# Nanobody against a Kyanoviridae glutaredoxin: interface notes

The target is a glutaredoxin from an unclassified member of the Kyanoviridae.

Target sequence: MKVFTVYSKNGCPYCTKVVSALQLAELQYVELKLDRDFDKNQFYADFGQGSTFPQVSVDGKTIGGCMETVKYLKENKLV

Starting nanobody, numbered sequentially along the chain: EVQLVESGGGLVQPGGSLRLSCAASGFYFYPAFMSWVRQAPGKGLEWVSYILHDSEYANYADSVKGRFTISRDNSKNTLYLQMNSLRAEDTASYYCARNKPGTGEPDVWGQGTLVTVSS

The two are predicted to dock like this:
Amino acid sequence: MKVFTVYSKNGCPYCTKVVSALQLAELQYVELKLDRDFDKNQFYADFGQGSTFPQVSVDGKTIGGCMETVKYLKENKLV
Amino acid sequence: EVQLVESGGGLVQPGGSLRLSCAASGFYFYPAFMSWVRQAPGKGLEWVSYILHDSEYANYADSVKGRFTISRDNSKNTLYLQMNSLRAEDTASYYCARNKPGTGEPDVWGQGTLVTVSS
């Protein structure tokens, strides 16, 4: 069973797009929010300085942002 | 400072049970992915169990599946390992680890807690 984790923030259109794609595909996901579940220091420590939102992981391993996630879904026949 | 502190190890008879705890501090626990890893005397590290952000998303090594349960209490920043139907081959030091979401590899380790299963 694949579980997606979306590292997100408010006011982020690509974050909204990723979550919508996962919802439409009826996949299991958790959306974590900046300043609710983590801060920028932890975000940059986990993903690298200069990283942007969203960051998405599958079963604990990062696959990338919105475009990488959509590509992942297509390549793995999850959509 | 980032810290993981295990407890709950001890001597137990075959068929018995133990519950290990791991107290976490110095980082945001809820987004962190956590694991238990064990090392039998004179052997290498063996991955035991992995848990994502809550207890519904757990995986186990075949050697412990059905006998061990990983869980977490995010309000207490604590990871647990419930070990049932213990066997002599489960004798090991058990380590709590935090897994980095980028690589999936452990980046923070506890000191370990010794579990001895002996008749």
């Amino acid at each position: 069973m694949k579980v997606f984790t979306v590292y997100s923030k408010n006011g982020c259109p690509y974050c909204t797009k990723v979550v919508s794609a996962l919802q439409l595909a009826e996949l299991q996901y958790v959306e974590l929010k900046l300043d609710r579940d983590f801060d920028k220091n932890q975000f940059y420590a986990d993903f690298g300085q200069g990283s942007t939102f969203p960051q998405v992981s599958v079963d604990g391993k990062t696959i990338g942002g919105c475009m990488e996630t959509v590509k992942y879904l297509k390549e793995n026949k999850l959509v | 400072e980032v810290q993981l502190v295990e407890s709950g190890g001890g001597l137990v008879q075959p068929g018995g049970s133990l519950r290990l705890s791991c107290a976490a501090s110095g980082f945001y626990f809820y987004p962190a992915f956590m694991s238990w890893v064990r090392q039998a005397p004179g052997k290498g590290l063996e991955w035991v169990s992995y848990i994502l952000h809550d207890s519904e998303y757990a995986n186990y090594a075949d050697s412990v599946k059905g006998r061990f349960t990983i869980s977490r209490d995010n309000s207490k920043n604590t990871l647990y390992l419930q070990m049932n139907s213990l066997r002599a081959e489960d004798t090991a030091s058990y380590y709590c680890a935090r897994n980095k979401p980028g690589t999936g590899e452990p980046d923070v380790w506890g000191q370990g807690t010794l579990v001895t299963v002996s008749s």

Every structure and every binding effect described here was computed, and none has been measured.

## Position 28 in CDR1 and the tip of CDR3

The first variant carries Y28→D. In the starting nanobody, Y28 sits in CDR1 against target residues D37, F38, D39 and Q42. It also hydrogen-bonds to D39, and its backbone bonds to Q42. The calculation strongly disfavors the replacement, so the start remains the running best. The model gives no reliable placement for D28, so its contacts cannot be read. A likely reason is charge: an acidic side chain replaces an aromatic one beside two target aspartates.

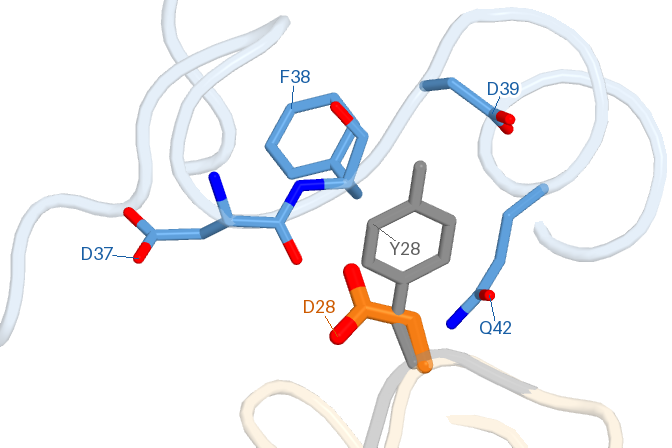
Y28→D, with the old side chain in gray, the new one in orange and target residues D37, F38, D39 and Q42 in blue. Dashes in these pictures mark polar contacts in a single prediction; a bond that most other predictions lack is treated as absent in the text.

The next variant pairs P101→A with G102→L, both in CDR3. P101 lies against target residues D46 and F47, and its backbone hydrogen-bonds to T62. G102 makes only slight contact with D46, K61 and T62. Predicted affinity increases, and both replacements pass into the running best. A101 keeps the backbone bonding to T62 and now touches Y7 and F47, while L102 reaches F47 and T62. Added nonpolar surface at position 102 may help, but the pair was tested only together.

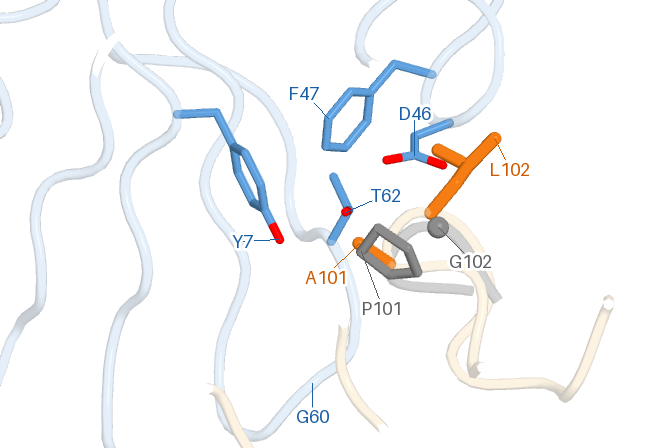
P101→A and G102→L, shown with target residues Y7, D46, F47, G60 and T62.

Position 28 comes up again with Y28→H. In the running best, Y28 still touches target residues D37, F38, D39 and Q42 and keeps its backbone bond to Q42, though its hydrogen bond to D39 is no longer seen. Histidine is expected to reduce affinity by a large margin, and Y28 stays. H28 does form a hydrogen bond to D39 and retains F38, Q42 and the backbone bond, but it loses its packing against D37 and D39. The smaller ring probably covers this surface less well, and the polar contact does not appear to make up for it.

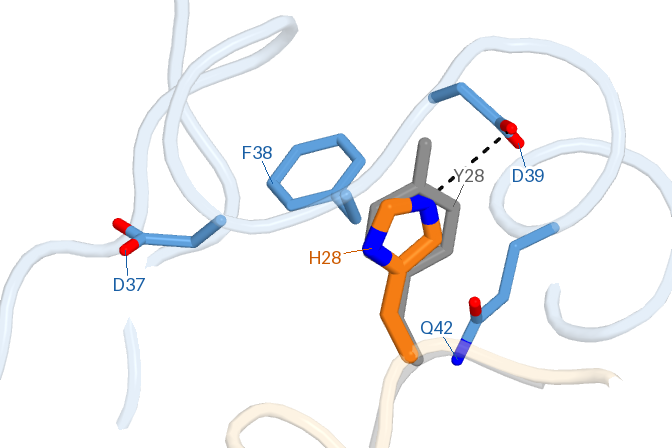
Y28→H, shown with target residues D37, F38, D39 and Q42.

## Position 27, G104 and the CDR2 loop

This variant combines F27→Y in CDR1 with G104→N in CDR3. F27 is at the edge of the interface, with slight contact to target residue Q42, and G104 only grazes G60 and K61. The pair is strongly disfavored by the calculation and is not kept. Neither new side chain is placed with confidence. The small contacts being replaced do not explain so large a drop, and the two effects cannot be separated here.

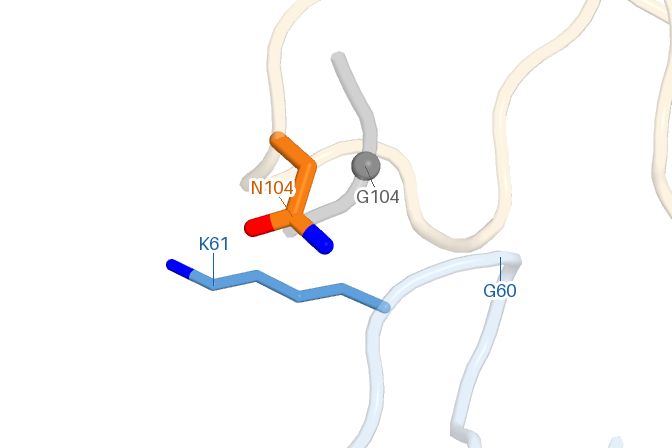
G104→N, shown with target residues G60 and K61.

F27 changes again in the following variant, this time to T, together with Y50→K in CDR2. F27 has the same marginal contact with target residue Q42, and Y50 has a similarly light one with D59. Predicted affinity decreases greatly, leaving the running best as it was. The model settles on no dependable position for T27 or K50. A lysine near an aspartate might look attractive on charge alone, yet the pair fares badly, and the contacts do not show which replacement is responsible.

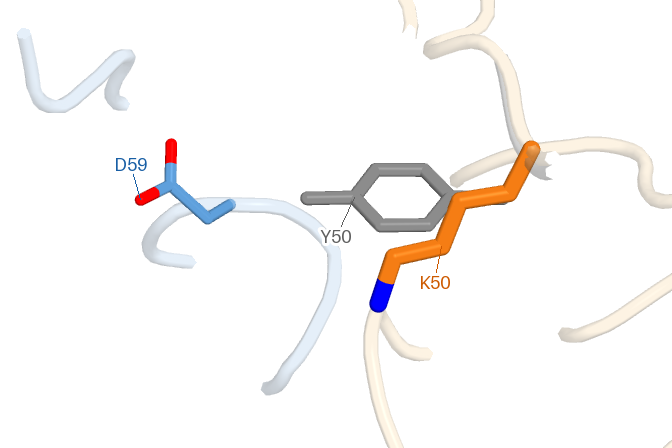
Y50→K, shown with target residue D59.

H53→F is a single replacement in CDR2, where H53 rests against target residue V30. It is expected to reduce affinity, and H53 is retained. F53 keeps V30 and adds contact with T5, but other contacts disappear: the backbone hydrogen bond from binder residue P31 to target Y7, the contact of F33 with T5 and that of L52 with V3. The bulkier ring may gain its own contact at the expense of its neighbors.

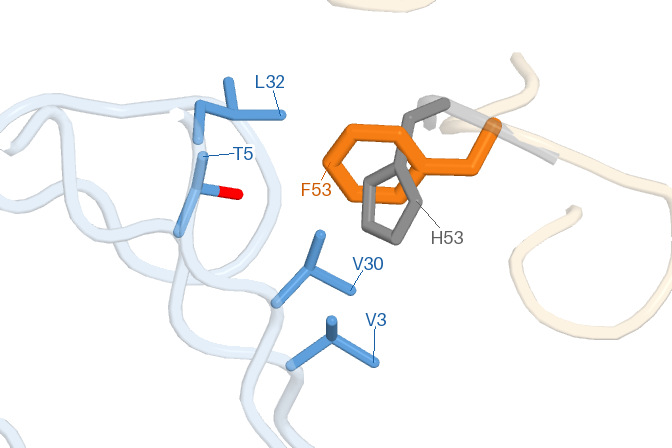
H53→F, shown with target residues V3, T5, V30 and L32.

## From the CDR1 contact to the edge of CDR2

Here Y28→F is joined by R98→L in CDR3. Y28 touches target residues D37, F38, D39 and Q42 and bonds to Q42 through its backbone, while R98 has no steady contact with the target at this stage. The calculation strongly disfavors the variant, and both original residues stay. Neither F28 nor L98 has a trustworthy modelled position. Phenylalanine keeps the ring but loses tyrosine's polar group, and leucine removes a positive charge; either loss could matter.

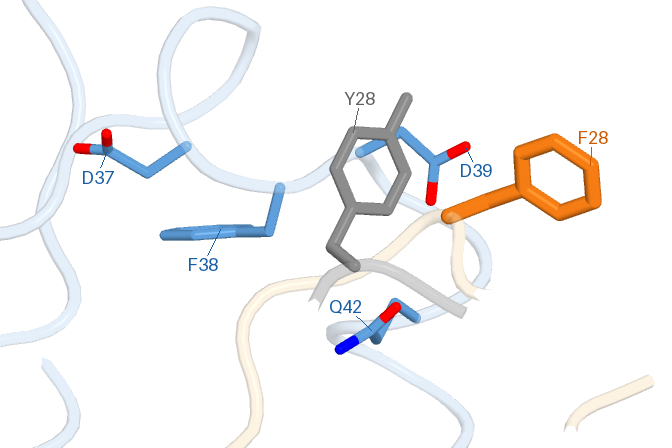
Y28→F, shown with target residues D37, F38, D39 and Q42.

The next variant has Y57→L in CDR2 and K100→S in CDR3. Y57 lies against target residue V3, and K100 against D46. Predicted affinity decreases, so neither replacement is adopted. L57 still touches V3, but S100 loses D46 and has only a faint contact with G60. Binder residue H53 gains a hydrogen bond and packing with target T5, which evidently does not offset the rest. Loss of a positive charge beside D46 is a plausible cause, though the change at 57 may contribute.

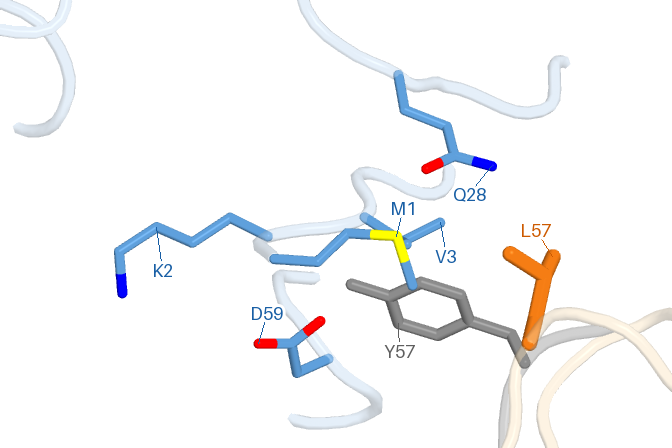
Y57→L, shown with target residues M1, K2, V3, Q28 and D59.

F27→V now tests position 27 alone. The original F27 has only its light contact with target residue Q42. Even so, the replacement is expected to reduce affinity sharply, and F27 remains. V27 cannot be placed reliably. Direct contact does not account for the size of the effect; the large aromatic side chain may instead help support CDR1.

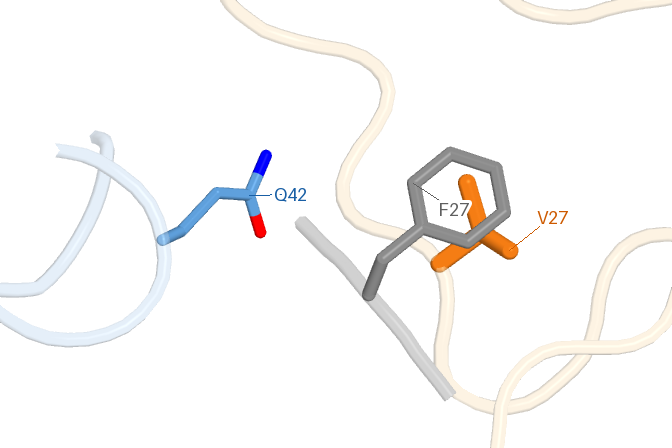
F27→V, shown with target residue Q42.

Y28→I and L52→F arrive together. Y28 has its usual contacts with target residues D37, F38, D39 and Q42, including the backbone bond to Q42; L52, in CDR2, touches V3 and D59. This variant is strongly disfavored by the calculation, and the running best does not change. The model is unsure where both new side chains go. Isoleucine removes the aromatic ring at 28 and phenylalanine adds bulk at 52, but the result cannot be assigned to either one.

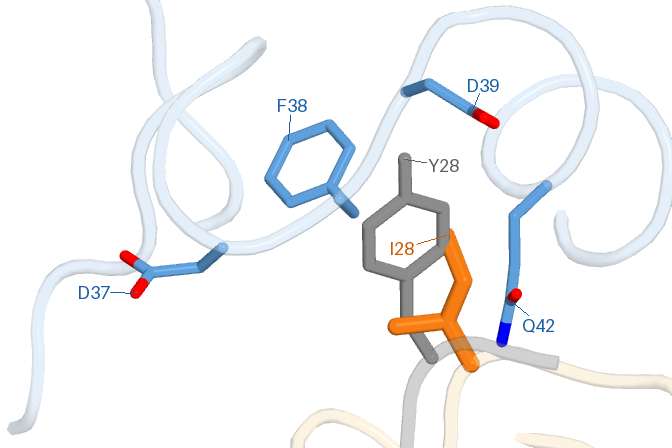
Y28→I, shown with target residues D37, F38, D39 and Q42.

## Positions 33, 107 and 52

In this variant, F33→I in CDR1 accompanies D107→L in CDR3. F33 contacts target residues T5 and G60. D107 lies close to target residue D46, which carries the same negative charge. The pair is favored by the calculation and becomes part of the running best. I33 keeps G60 but loses T5, and L107 lightly touches A45. Elsewhere, binder residue R98 forms a salt bridge with D46, P31 reaches L32 and A101 reaches D46, while the P31 backbone bond to Y7 and the A101 contact with Y7 are lost. Relief of the like-charge clash may explain part of the gain, but the contribution of F33→I is unresolved.

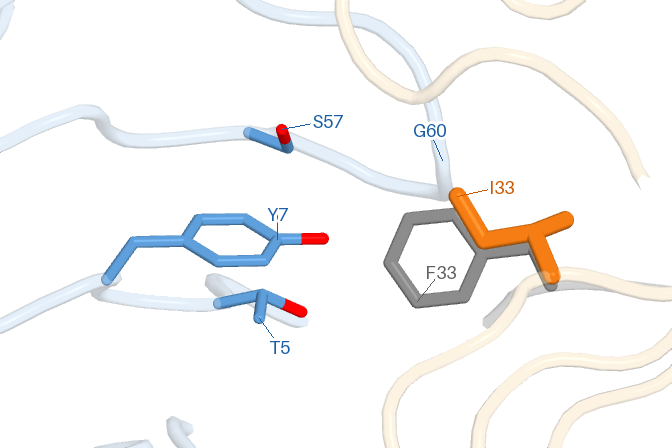
F33→I, shown with target residues T5, Y7, S57 and G60.

Y28→W is combined with L52→M. As before, Y28 covers target residues D37, F38, D39 and Q42 and bonds to Q42 through its backbone, and L52 touches V3 and D59. Predicted affinity decreases by a wide margin, and neither replacement is carried forward. No confident arrangement emerges for W28 or M52. Tryptophan is aromatic but larger than tyrosine, so it may fit this site poorly, though the change at 52 clouds that reading.

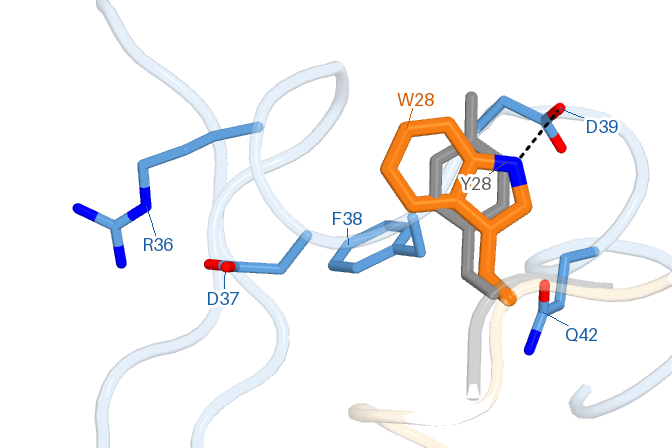
Y28→W, shown with target residues R36, D37, F38, D39 and Q42.

L52→I is tried by itself, starting from the same contacts with target residues V3 and D59. This replacement is expected to enhance affinity, and I52 joins the running best. I52 keeps V3 and gives up D59. Around it, binder residue H53 gains packing and a hydrogen bond with T5, and E56 gains a hydrogen bond to Q28. Y57 loses V3, and one backbone bond between A101 and T62 disappears. Since I52 itself touches less of the target, the benefit probably comes through its neighbors.

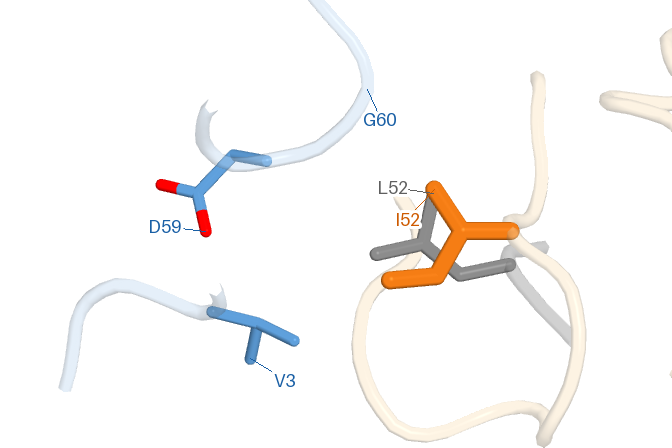
L52→I, shown with target residues V3, D59 and G60.

## Position 100, position 31 and a return to CDR2

K100→R keeps the positive charge in CDR3, where K100 lies against target residue D46. The calculation finds essentially no change, and K100 is retained. R100 still touches D46, and its side chain adds a hydrogen bond to the backbone of A45. The extra bond brings no clear predicted advantage; the shared charge beside D46 may be why the two residues perform alike.

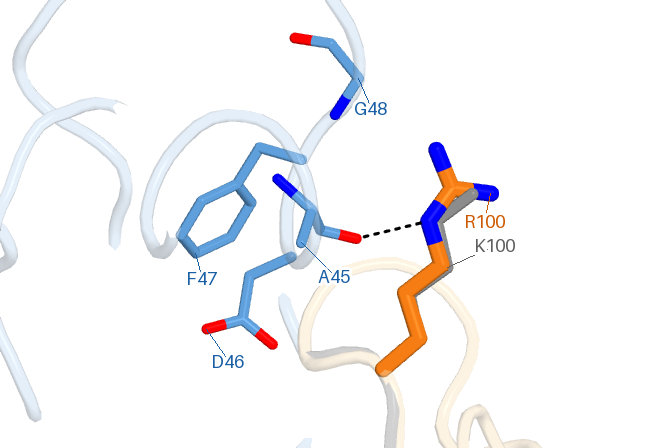
K100→R, shown with target residues A45, D46, F47 and G48.

P31→R alters CDR1 where P31 touches target residue L32. It is strongly disfavored by the calculation, so P31 stays. R31 has no position the model can commit to. A long, charged side chain is probably a poor substitute for a compact nonpolar one beside a leucine.

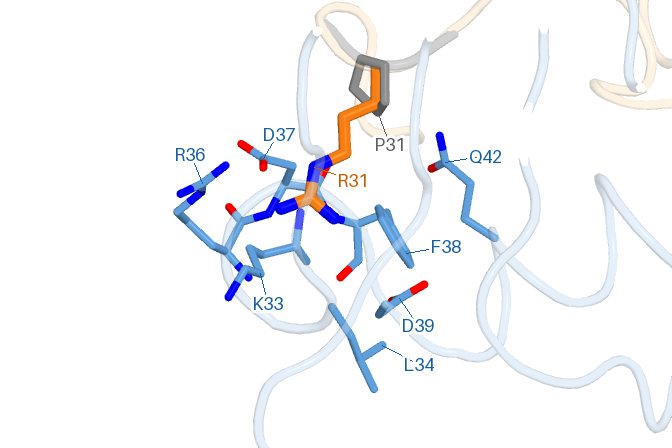
P31→R, shown with target residues K33, L34, R36, D37, F38, D39 and Q42.

I52→M returns to CDR2, where I52 rests on target residue V3. Predicted affinity falls steeply, and I52 remains. M52 actually touches more of the target, with V3, D59 and G60 all in reach, and backbone bonding from A101 and L102 to T62 increases. In exchange, I33 loses G60, E56 loses its bond to Q28, and Y57 trades D59 for V3. The longer, more flexible side chain may disturb this arrangement, although the contacts alone do not explain so large a loss.

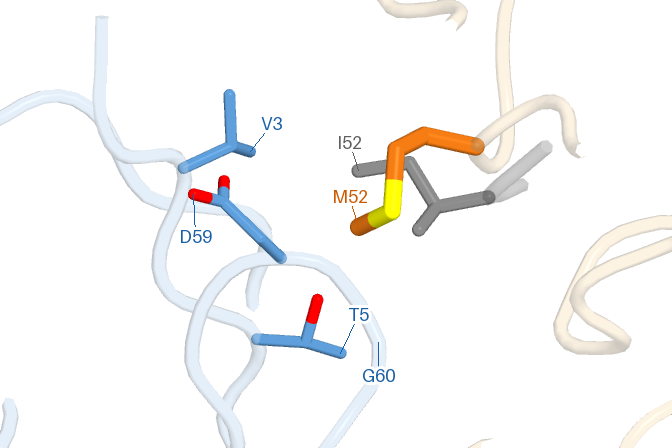
I52→M, shown with target residues V3, T5, D59 and G60.

F27→Y and Y30→F are both in CDR1. F27 has slight contact with target residue Q42, and Y30 lies against L32. The pair is expected to reduce affinity greatly, and neither is kept. Both new residues lack a dependable modelled position. The changes add a polar group at 27 and remove one at 30, but their separate effects remain unknown.

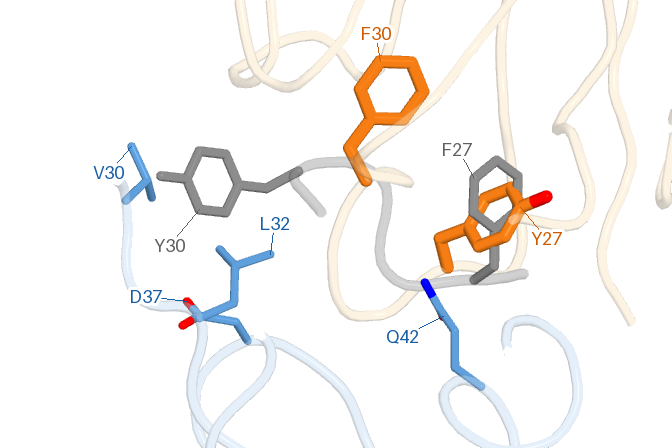
F27→Y and Y30→F, shown with target residues V30, L32, D37 and Q42.

Another variant puts I52→L together with K100→R. I52 touches target residue V3, and K100 touches D46. The calculation disfavors the combination, leaving the running best in place. L52 regains D59 beside V3, and the R100 side chain bonds to the backbone of A45 and D46. However, binder residue H53 loses T5 and E56 loses its bond to Q28. Because K100→R alone changes little, the leucine is the likelier cause.

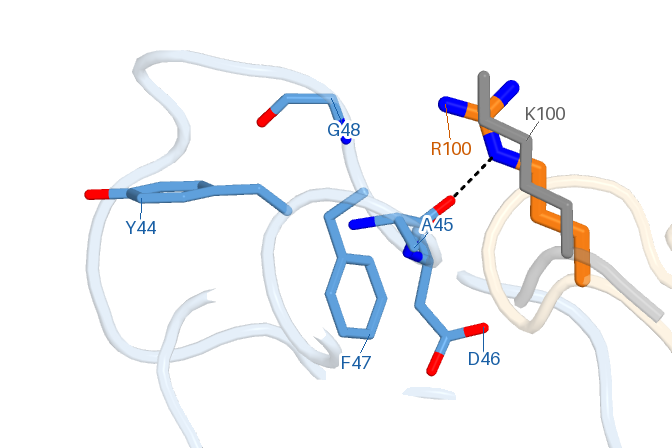
K100→R, shown with target residues Y44, A45, D46, F47 and G48.

The overall best is therefore the variant that introduced I52, which also carries I33, A101, L102 and L107. Its predicted improvement over the start is large.

Final nanobody sequence: EVQLVESGGGLVQPGGSLRLSCAASGFYFYPAIMSWVRQAPGKGLEWVSYIIHDSEYANYADSVKGRFTISRDNSKNTLYLQMNSLRAEDTASYYCARNKALTGEPLVWGQGTLVTVSS

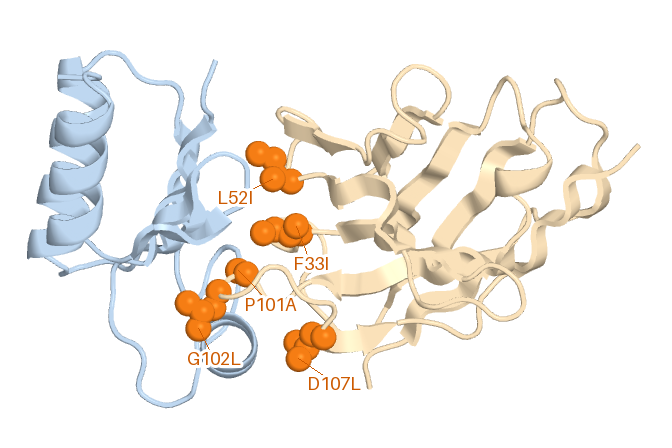
The whole final complex, with the target in pale blue, the nanobody in pale orange and the side chains that differ from the start as orange spheres.

## What this target wants from a binder

The predictions favor a tyrosine at binder position 28, set against target residues D37, F38, D39 and Q42. Aspartate and histidine each fare much worse alone. Phenylalanine, isoleucine and tryptophan also fail, but always alongside another replacement. F27 should stay as well: valine alone is strongly disfavored, despite the slight contact F27 makes. Nearby, P31 suits L32 better than arginine does, while the one test of Y30 is inconclusive.

In CDR2, the calculations favor a compact, nonpolar isoleucine at 52, against V3. Leucine and methionine touch more of the target yet rank lower, a reminder that more contact at one position can cost contacts around it. H53 is preferred to phenylalanine beside T5 and V30.

CDR3 faces the acidic D46. Lysine or arginine at 100 is predicted to serve about equally well, and R98 forms a salt bridge there in the final model. An acidic residue near D46 is best avoided, though the gain from D107→L came with F33→I. Alanine at 101 and leucine at 102 are favored as a pair near F47 and T62; their individual shares remain unknown.